# Recognizing a mixed aromatic and charged surface on UDP-glucose 4-epimerase

A protein surface that mixes aromatic rings, charged side chains and exposed loop backbone poses a problem of compromise: a partner must cover the nonpolar groups without leaving the polar ones unsatisfied. Bacterial UDP-glucose 4-epimerase presented such a surface to a helical minibinder of 68 residues. All structures and binding outcomes described here were computed, not measured.

Target sequence: MKVTATESCKALIELLKSKHGDLMFHQSGGCCDGSSPMCYPLGEFKVGGQDVLIGELVGCPFYMGKAQHTLWQHTDLTIDVVDGRGASFSLEIPEGKRFIVRSEVCAV

Starting binder sequence: PPDEFFEEYGLEDKFKKYLRRTGGDVTLDELIKAMLRFLDTNGVNDPDFLRDAIEFAKEIYEKWKKKQ

In each round, a script applied mutations to the working design, the best binder so far.

## The binder face opposite target Glu44 and Phe45

Round 1 tried Pro2→Ser + Phe38→Trp, in binder helices 1 and 3. The starting design had no reliable placement on the target, so neither original residue had assignable contacts. The pair seemed not to matter for predicted binding. The variant could not be placed either, and was set aside.

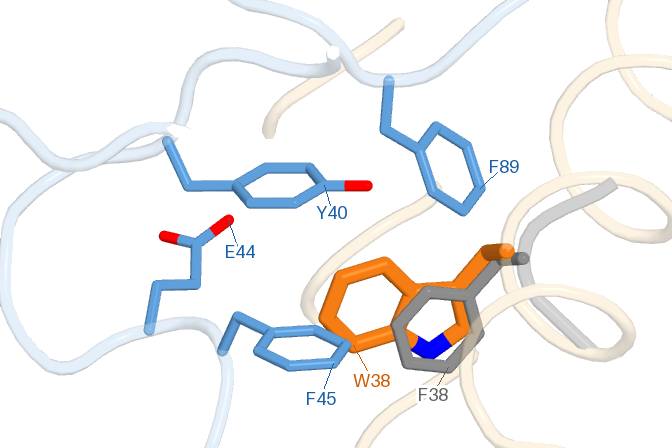
Binder Phe38→Trp, with the old side chain in gray, the new one in orange, and target Tyr40, Glu44, Phe45 and Phe89 in blue. Throughout, dashed lines are the polar contacts of just the one model drawn; the description keeps to bonds found in a majority of the models.

Round 2 introduced Lys14→Gln + Thr41→Ala, in helices 2 and 3 of the same unplaced binder. Predicted binding improved, and the variant became the working design. Binder Gln14 hydrogen-bonded to target Glu44 and lay against both it and Phe89, while binder Ala41 met target Phe45. The small methyl group may have let helix 3 approach that ring, although either mutation could have driven the gain.

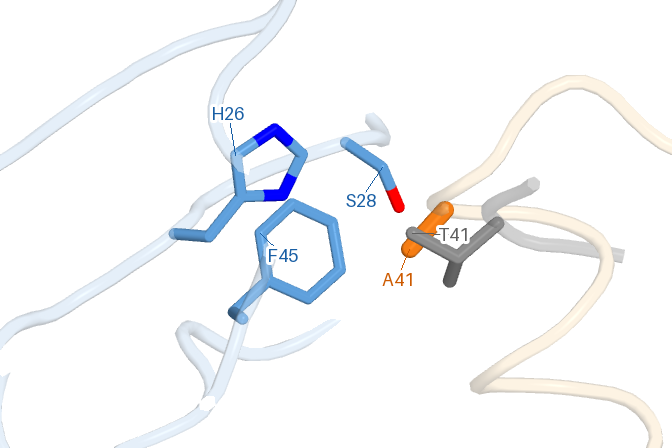
Binder Thr41→Ala beside target His26, Ser28 and Phe45.

Round 3 tested Arg21→Gln + Phe38→Lys. Binder Arg21, in helix 2, had formed a salt bridge with target Glu44 and rested on Pro41 and Leu91; binder Phe38 had met the target's aromatic cluster of Tyr40, Phe45 and Phe89. Modelled binding trailed far behind that of the working design. No credible complex remained, plausibly because an ion pair was removed and a charge was placed among nonpolar rings.

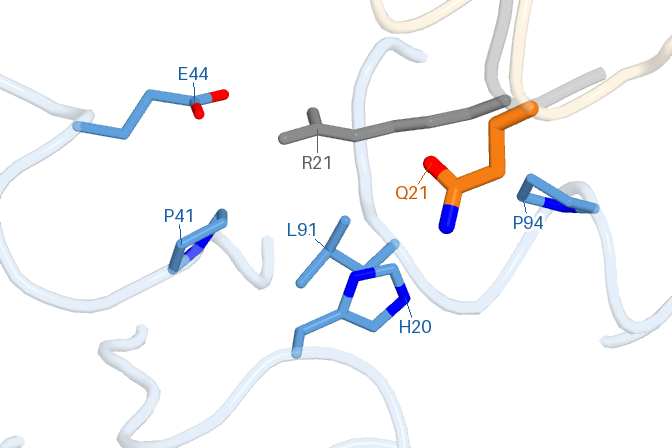
Binder Arg21→Gln, overlaid on the earlier pose, with target Pro41, Glu44 and Leu91.

Round 4 combined Gln14→Arg + Phe38→Met + Asn42→Trp. The original residues had engaged, respectively, target Glu44 and Phe89, the aromatic cluster, and Phe45. The variant seemed, in the prediction, to bind less strongly than the working design. Binder Arg14 hydrogen-bonded to the backbone of target Glu44 and binder Trp42 touched target Phe45, but the methionine reached only Phe89 of the cluster. Binder Leu31 gained contact with target Phe89, whereas binder Lys17, Arg21 and Arg37 lost interactions. Poorer coverage of the rings was a likely cost.

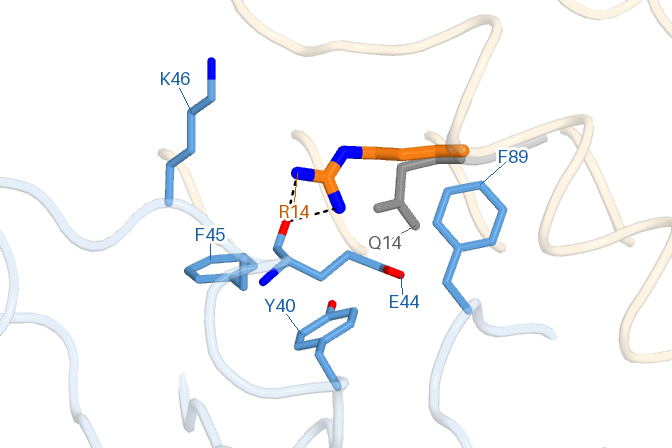
Binder Gln14→Arg near target Glu44, Phe45 and Phe89.

## Helix 3 and its neighbors at the aromatic cluster

Round 5 made Phe38→Tyr + Ala41→Val, at binder positions that shared contact with target Phe45. With these built in, the binder was predicted to be a far looser partner. It lost its defined placement, perhaps because the added hydroxyl or the branched valine did not fit against the rings.

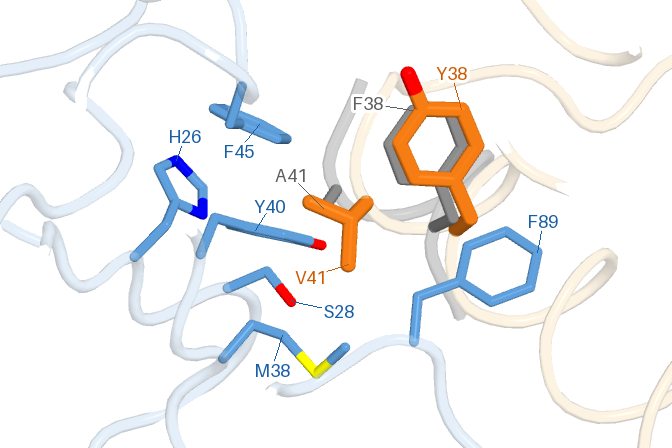
Binder Phe38→Tyr + Ala41→Val facing target Tyr40, Phe45 and Phe89.

Round 6 assessed Tyr18→Leu + Phe38→Leu + Asn42→Asp. Binder Tyr18, in helix 2, had covered target Ser88 and Phe89, while the other two had touched the cluster. Computed binding was much weaker than that of the working design, and no dependable pose emerged. Trading two rings for leucines probably reduced packing, and a carboxylate beside target Phe45 may have added a penalty.

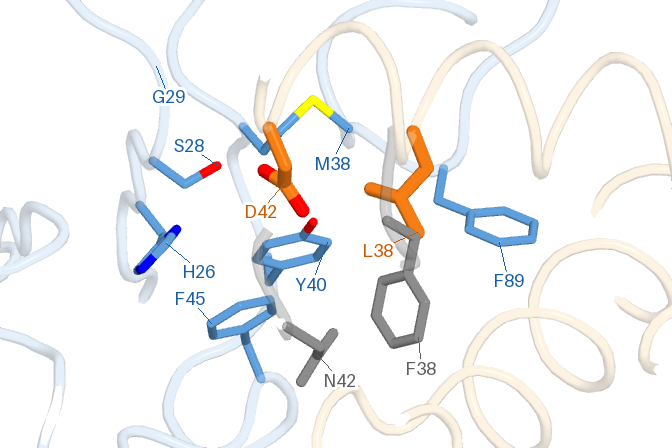
Binder Phe38→Leu + Asn42→Asp with target Tyr40, Phe45 and Phe89.

Round 7 paired Ala34→Leu + Phe38→Ile. Binder Ala34 had sat against target Ser88 and Phe89, one helical turn from the binder's ring in the cluster. The pair appeared to hurt predicted binding severely. The complex became uncertain; leucine may have crowded a close approach, while isoleucine lacked a broad, flat face.

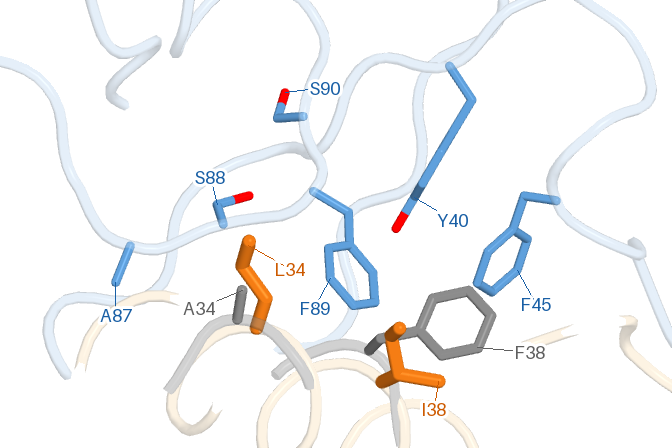
Binder Ala34→Leu + Phe38→Ile, overlaid on the earlier pose, with target Tyr40, Phe45, Ser88 and Phe89.

Round 8 brought Leu11→Ala + Arg37→Tyr. Binder Leu11, in helix 2, had made no persistent target contact, whereas Arg37 had hydrogen-bonded to target Ser36 and the Ala87 backbone and leaned on target Met38. Predicted binding suffered greatly, leaving no trustworthy pose. Tyrosine probably could not replace a long, flexible hydrogen-bond donor, though losing the leucine might also have disturbed the binder's fold.

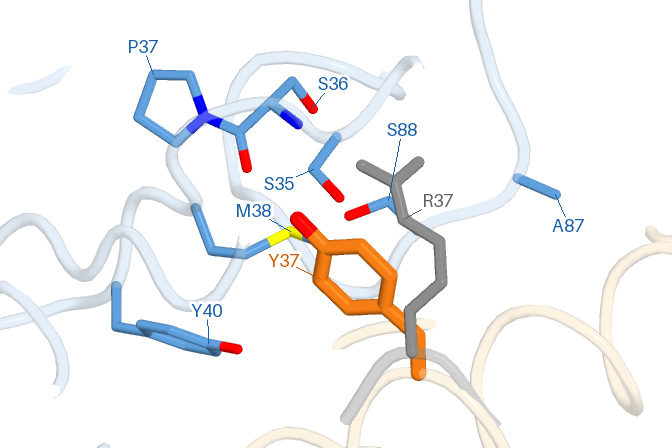
Binder Arg37→Tyr, overlaid on the earlier pose, with target Ser36, Met38 and Ala87.

Round 9 tried Lys17→Arg + Ala41→Ser. Binder Lys17, in helix 2, had formed a salt bridge with target Glu44, and binder Ala41 had touched target Phe45. Modelled binding fell far short of the working design's, and the binder could not be placed reliably. Since arginine preserved the charge, a hydroxyl against the ring was a reasonable but unproven suspect.

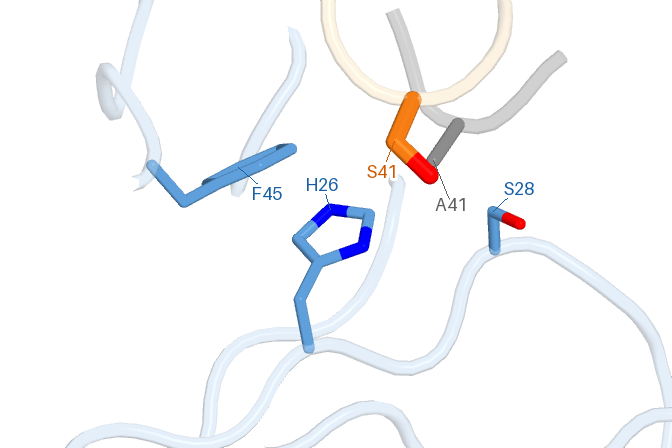
Binder Ala41→Ser beside target His26, Ser28 and Phe45.

## The target's Arg85–Phe89 loop and adjoining rings

Round 10 tested Asp25→Asn + Lys33→Ser. Asp25, in a binder loop, had made a backbone hydrogen bond to target Arg85, and binder Lys33, in helix 3, had rested on target Ala87. The variant was expected to bind less strongly than the working design. The backbone bond survived, but serine only grazed target Ala87, and binder Arg37 lost its bond to target Ser36. Reduced packing or the loss of negative charge near target Arg85 could have been responsible.

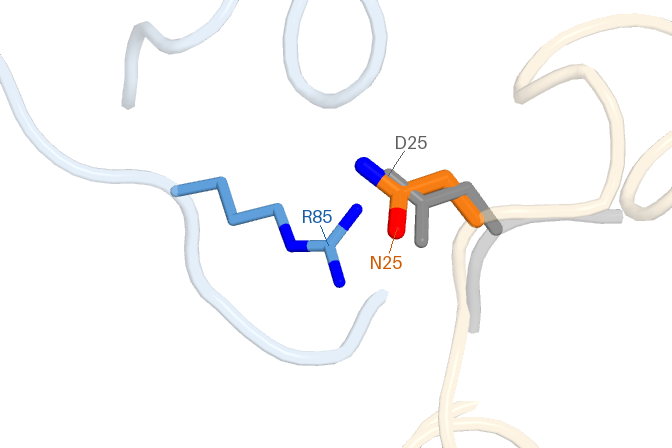
Binder Asp25→Asn beside target Arg85.

Round 11 introduced Tyr18→His + Phe38→Trp, exchanging the rings that had lain on target Ser88 and Phe89 and on the aromatic cluster. So equipped, the binder was predicted to be a far tighter partner, and it became the working design. Binder His18 hydrogen-bonded to the backbone of target Ser88 and touched Phe89 and Ile93. Binder Trp38 spanned the cluster, although Lys17 stopped packing against target Glu44. The new bond and the broader ring may both have helped. The same tryptophan had made no evident difference in round 1, so any benefit apparently depended on its surroundings.

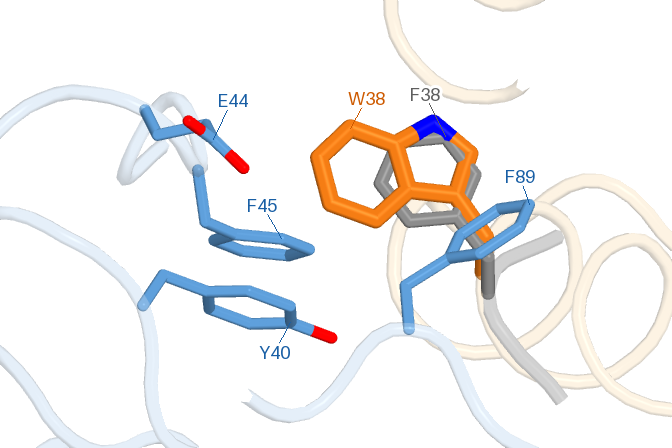
Binder Phe38→Trp among target Tyr40, Glu44, Phe45 and Phe89.

Round 12 assessed Lys33→Thr + Arg37→Lys + Asn42→Gln along helix 3, where the old residues had met target Ala87, its backbone, and Phe45, respectively. Computed binding was stronger, and all three were carried forward. Each replacement kept its predecessor's contact, while new packing joined binder Thr22 to target Pro94, binder Glu30 to target Arg85, and binder Trp38 to target Glu44. This suggested a subtle resettling of the whole interface.

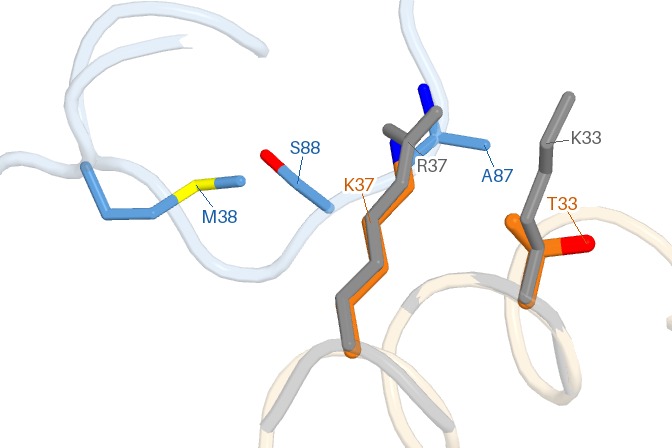
Binder Lys33→Thr + Arg37→Lys near target Met38, Ala87 and Ser88.

Round 13 combined Ala34→Leu + Met35→Ile + Trp38→Ile. The alanine had adjoined target Ser88 and Phe89, the methionine had brushed Phe89, and the tryptophan had covered the cluster and Glu44. The set seemed very harmful to predicted binding. As in round 7, no convincing pose remained, again suggesting crowding at binder position 34, a need for a ring at 38, or both.

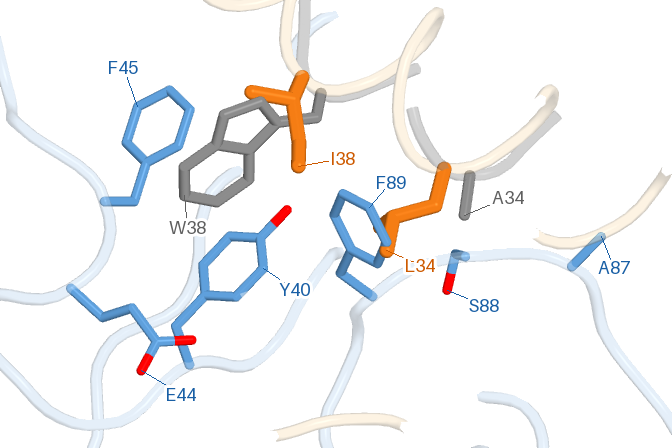
Binder Ala34→Leu + Trp38→Ile, overlaid on the earlier pose, with target Tyr40, Phe45, Ser88 and Phe89.

## The flanks of the aromatic cluster

Round 14 made Val26→Gln + Ala41→Thr. Val26, in the binder loop, had skimmed target Arg85, and binder Ala41 had met target Phe45. Predicted binding suffered heavily. Glutamine made only glancing contact with target Arg85, Gly86 and Ile93; threonine still touched Phe45, but binder Trp38 lost contact with target Glu44. These modest shifts did not fully explain the large decline, though it fitted a preference for alanine at binder position 41.

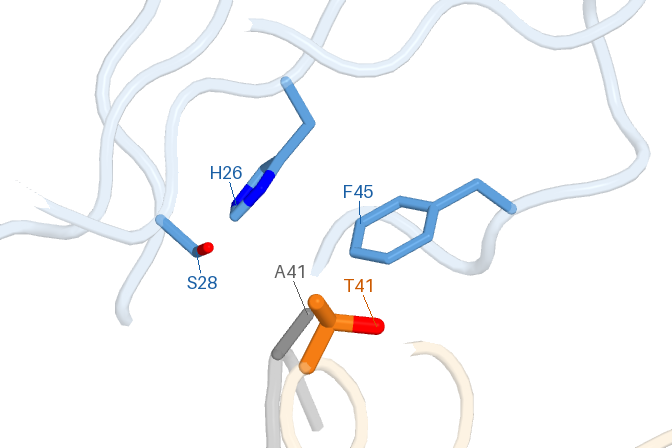
Binder Ala41→Thr beside target His26, Ser28 and Phe45.

Round 15 tested Arg21→Tyr + Glu30→Ile. These binder residues, in helices 2 and 3, had formed salt bridges with target Glu44 and Arg85, respectively, and packed against nearby nonpolar groups. Modelled binding lagged far behind that of the working design. The pose became unreliable, plausibly because neither replacement could supply a complementary charge.

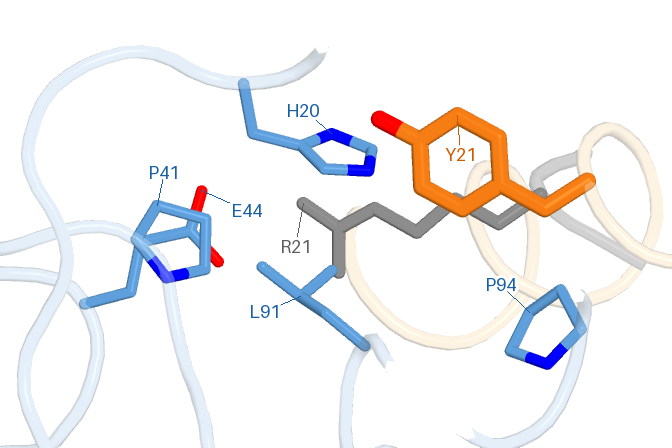
Binder Arg21→Tyr near target Pro41, Glu44, Leu91 and Pro94.

Round 16 tried Phe5→Val + Phe15→Met + Asp52→Glu, in binder helices 1, 2 and 4. Only Phe15 had touched the target consistently, at Phe89. The variant appeared in the model to bind more strongly, and became the working design. Binder Met15 kept that contact, and binder His18 and Arg21 picked up packing against target Ile93 and Pro94, respectively, while binder Gln14 lost its packing against target Glu44. Flexible methionine may have let helix 2 adjust, but indirect effects of the other mutations could not be excluded.

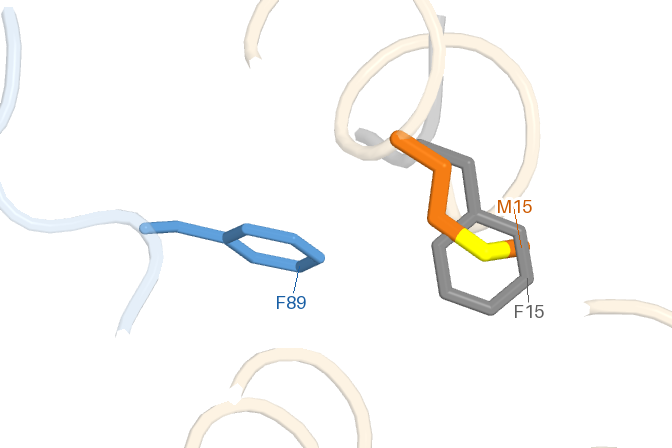
Binder Phe15→Met beside target Phe89.

Round 17 paired Gln42→Tyr + Phe49→Val. Binder Gln42 had rested on target Phe45, while binder Phe49, in helix 4, had no lasting target contact. With both mutations, the binder was predicted to be a tighter partner, and both were kept. Binder Tyr42 lay against target Phe45 and Lys46 and hydrogen-bonded to the Lys46 backbone. Binder Gln14 regained its packing against target Glu44, as binder Arg21 left target Pro94. Tyrosine's combination of ring and hydroxyl offered a likely explanation, though it was not tested alone.

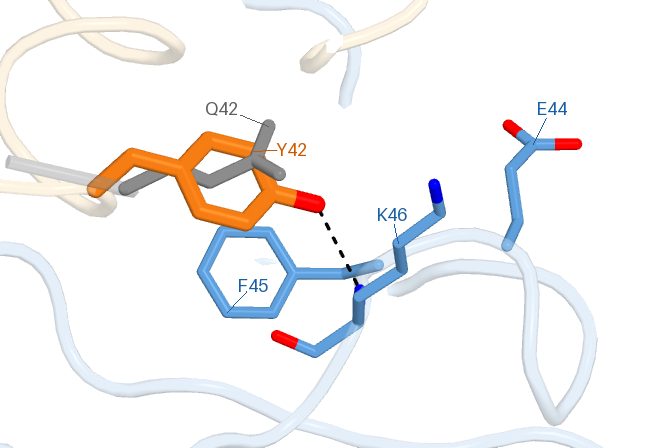
Binder Gln42→Tyr with target Glu44, Phe45 and Lys46.

## The interface as a whole

The design from round 17 was the best overall, with a confidently modelled interface and far better predicted binding than the start. It carried the mutations of rounds 2, 11, 12, 16 and 17.

Final binder sequence: PPDEVFEEYGLEDQMKKHLRRTGGDVTLDELITAMLKWLDAYGVNDPDVLREAIEFAKEIYEKWKKKQ

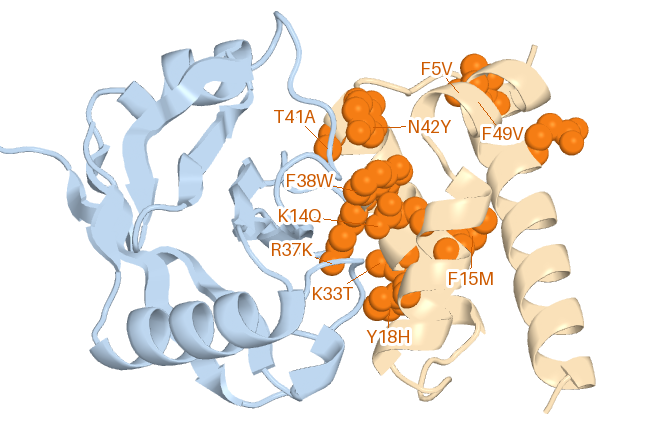
The final complex, with the target in pale blue, the binder in pale orange, and side chains that differ from the start as orange spheres.

Because mutations always came in groups, preferences at single positions remained inferences. At the center, the predictions favored a broad aromatic ring, binder Trp38, across target Tyr40, Phe45 and Phe89, flanked by small, nonpolar alanines at binder positions 34 and 41. Binder Met15 and Met35 added flexible packing around target Phe89. Binder His18 and Tyr42 supplied rings that could also hydrogen-bond to the target backbone, at Ser88 and Lys46.

Around that center, the predictions favored polar complements: binder Gln14, Lys17 and Arg21 for target Glu44, acidic binder Asp25 and Glu30 for target Arg85, and a flexible donor, lysine or arginine, at binder position 37 for the backbone of target Ala87. They disfavored variants that put aliphatic or charged residues at binder position 38, added bulk at 34, added branching or a hydroxyl at 41, or removed the charges facing target Glu44 and Arg85.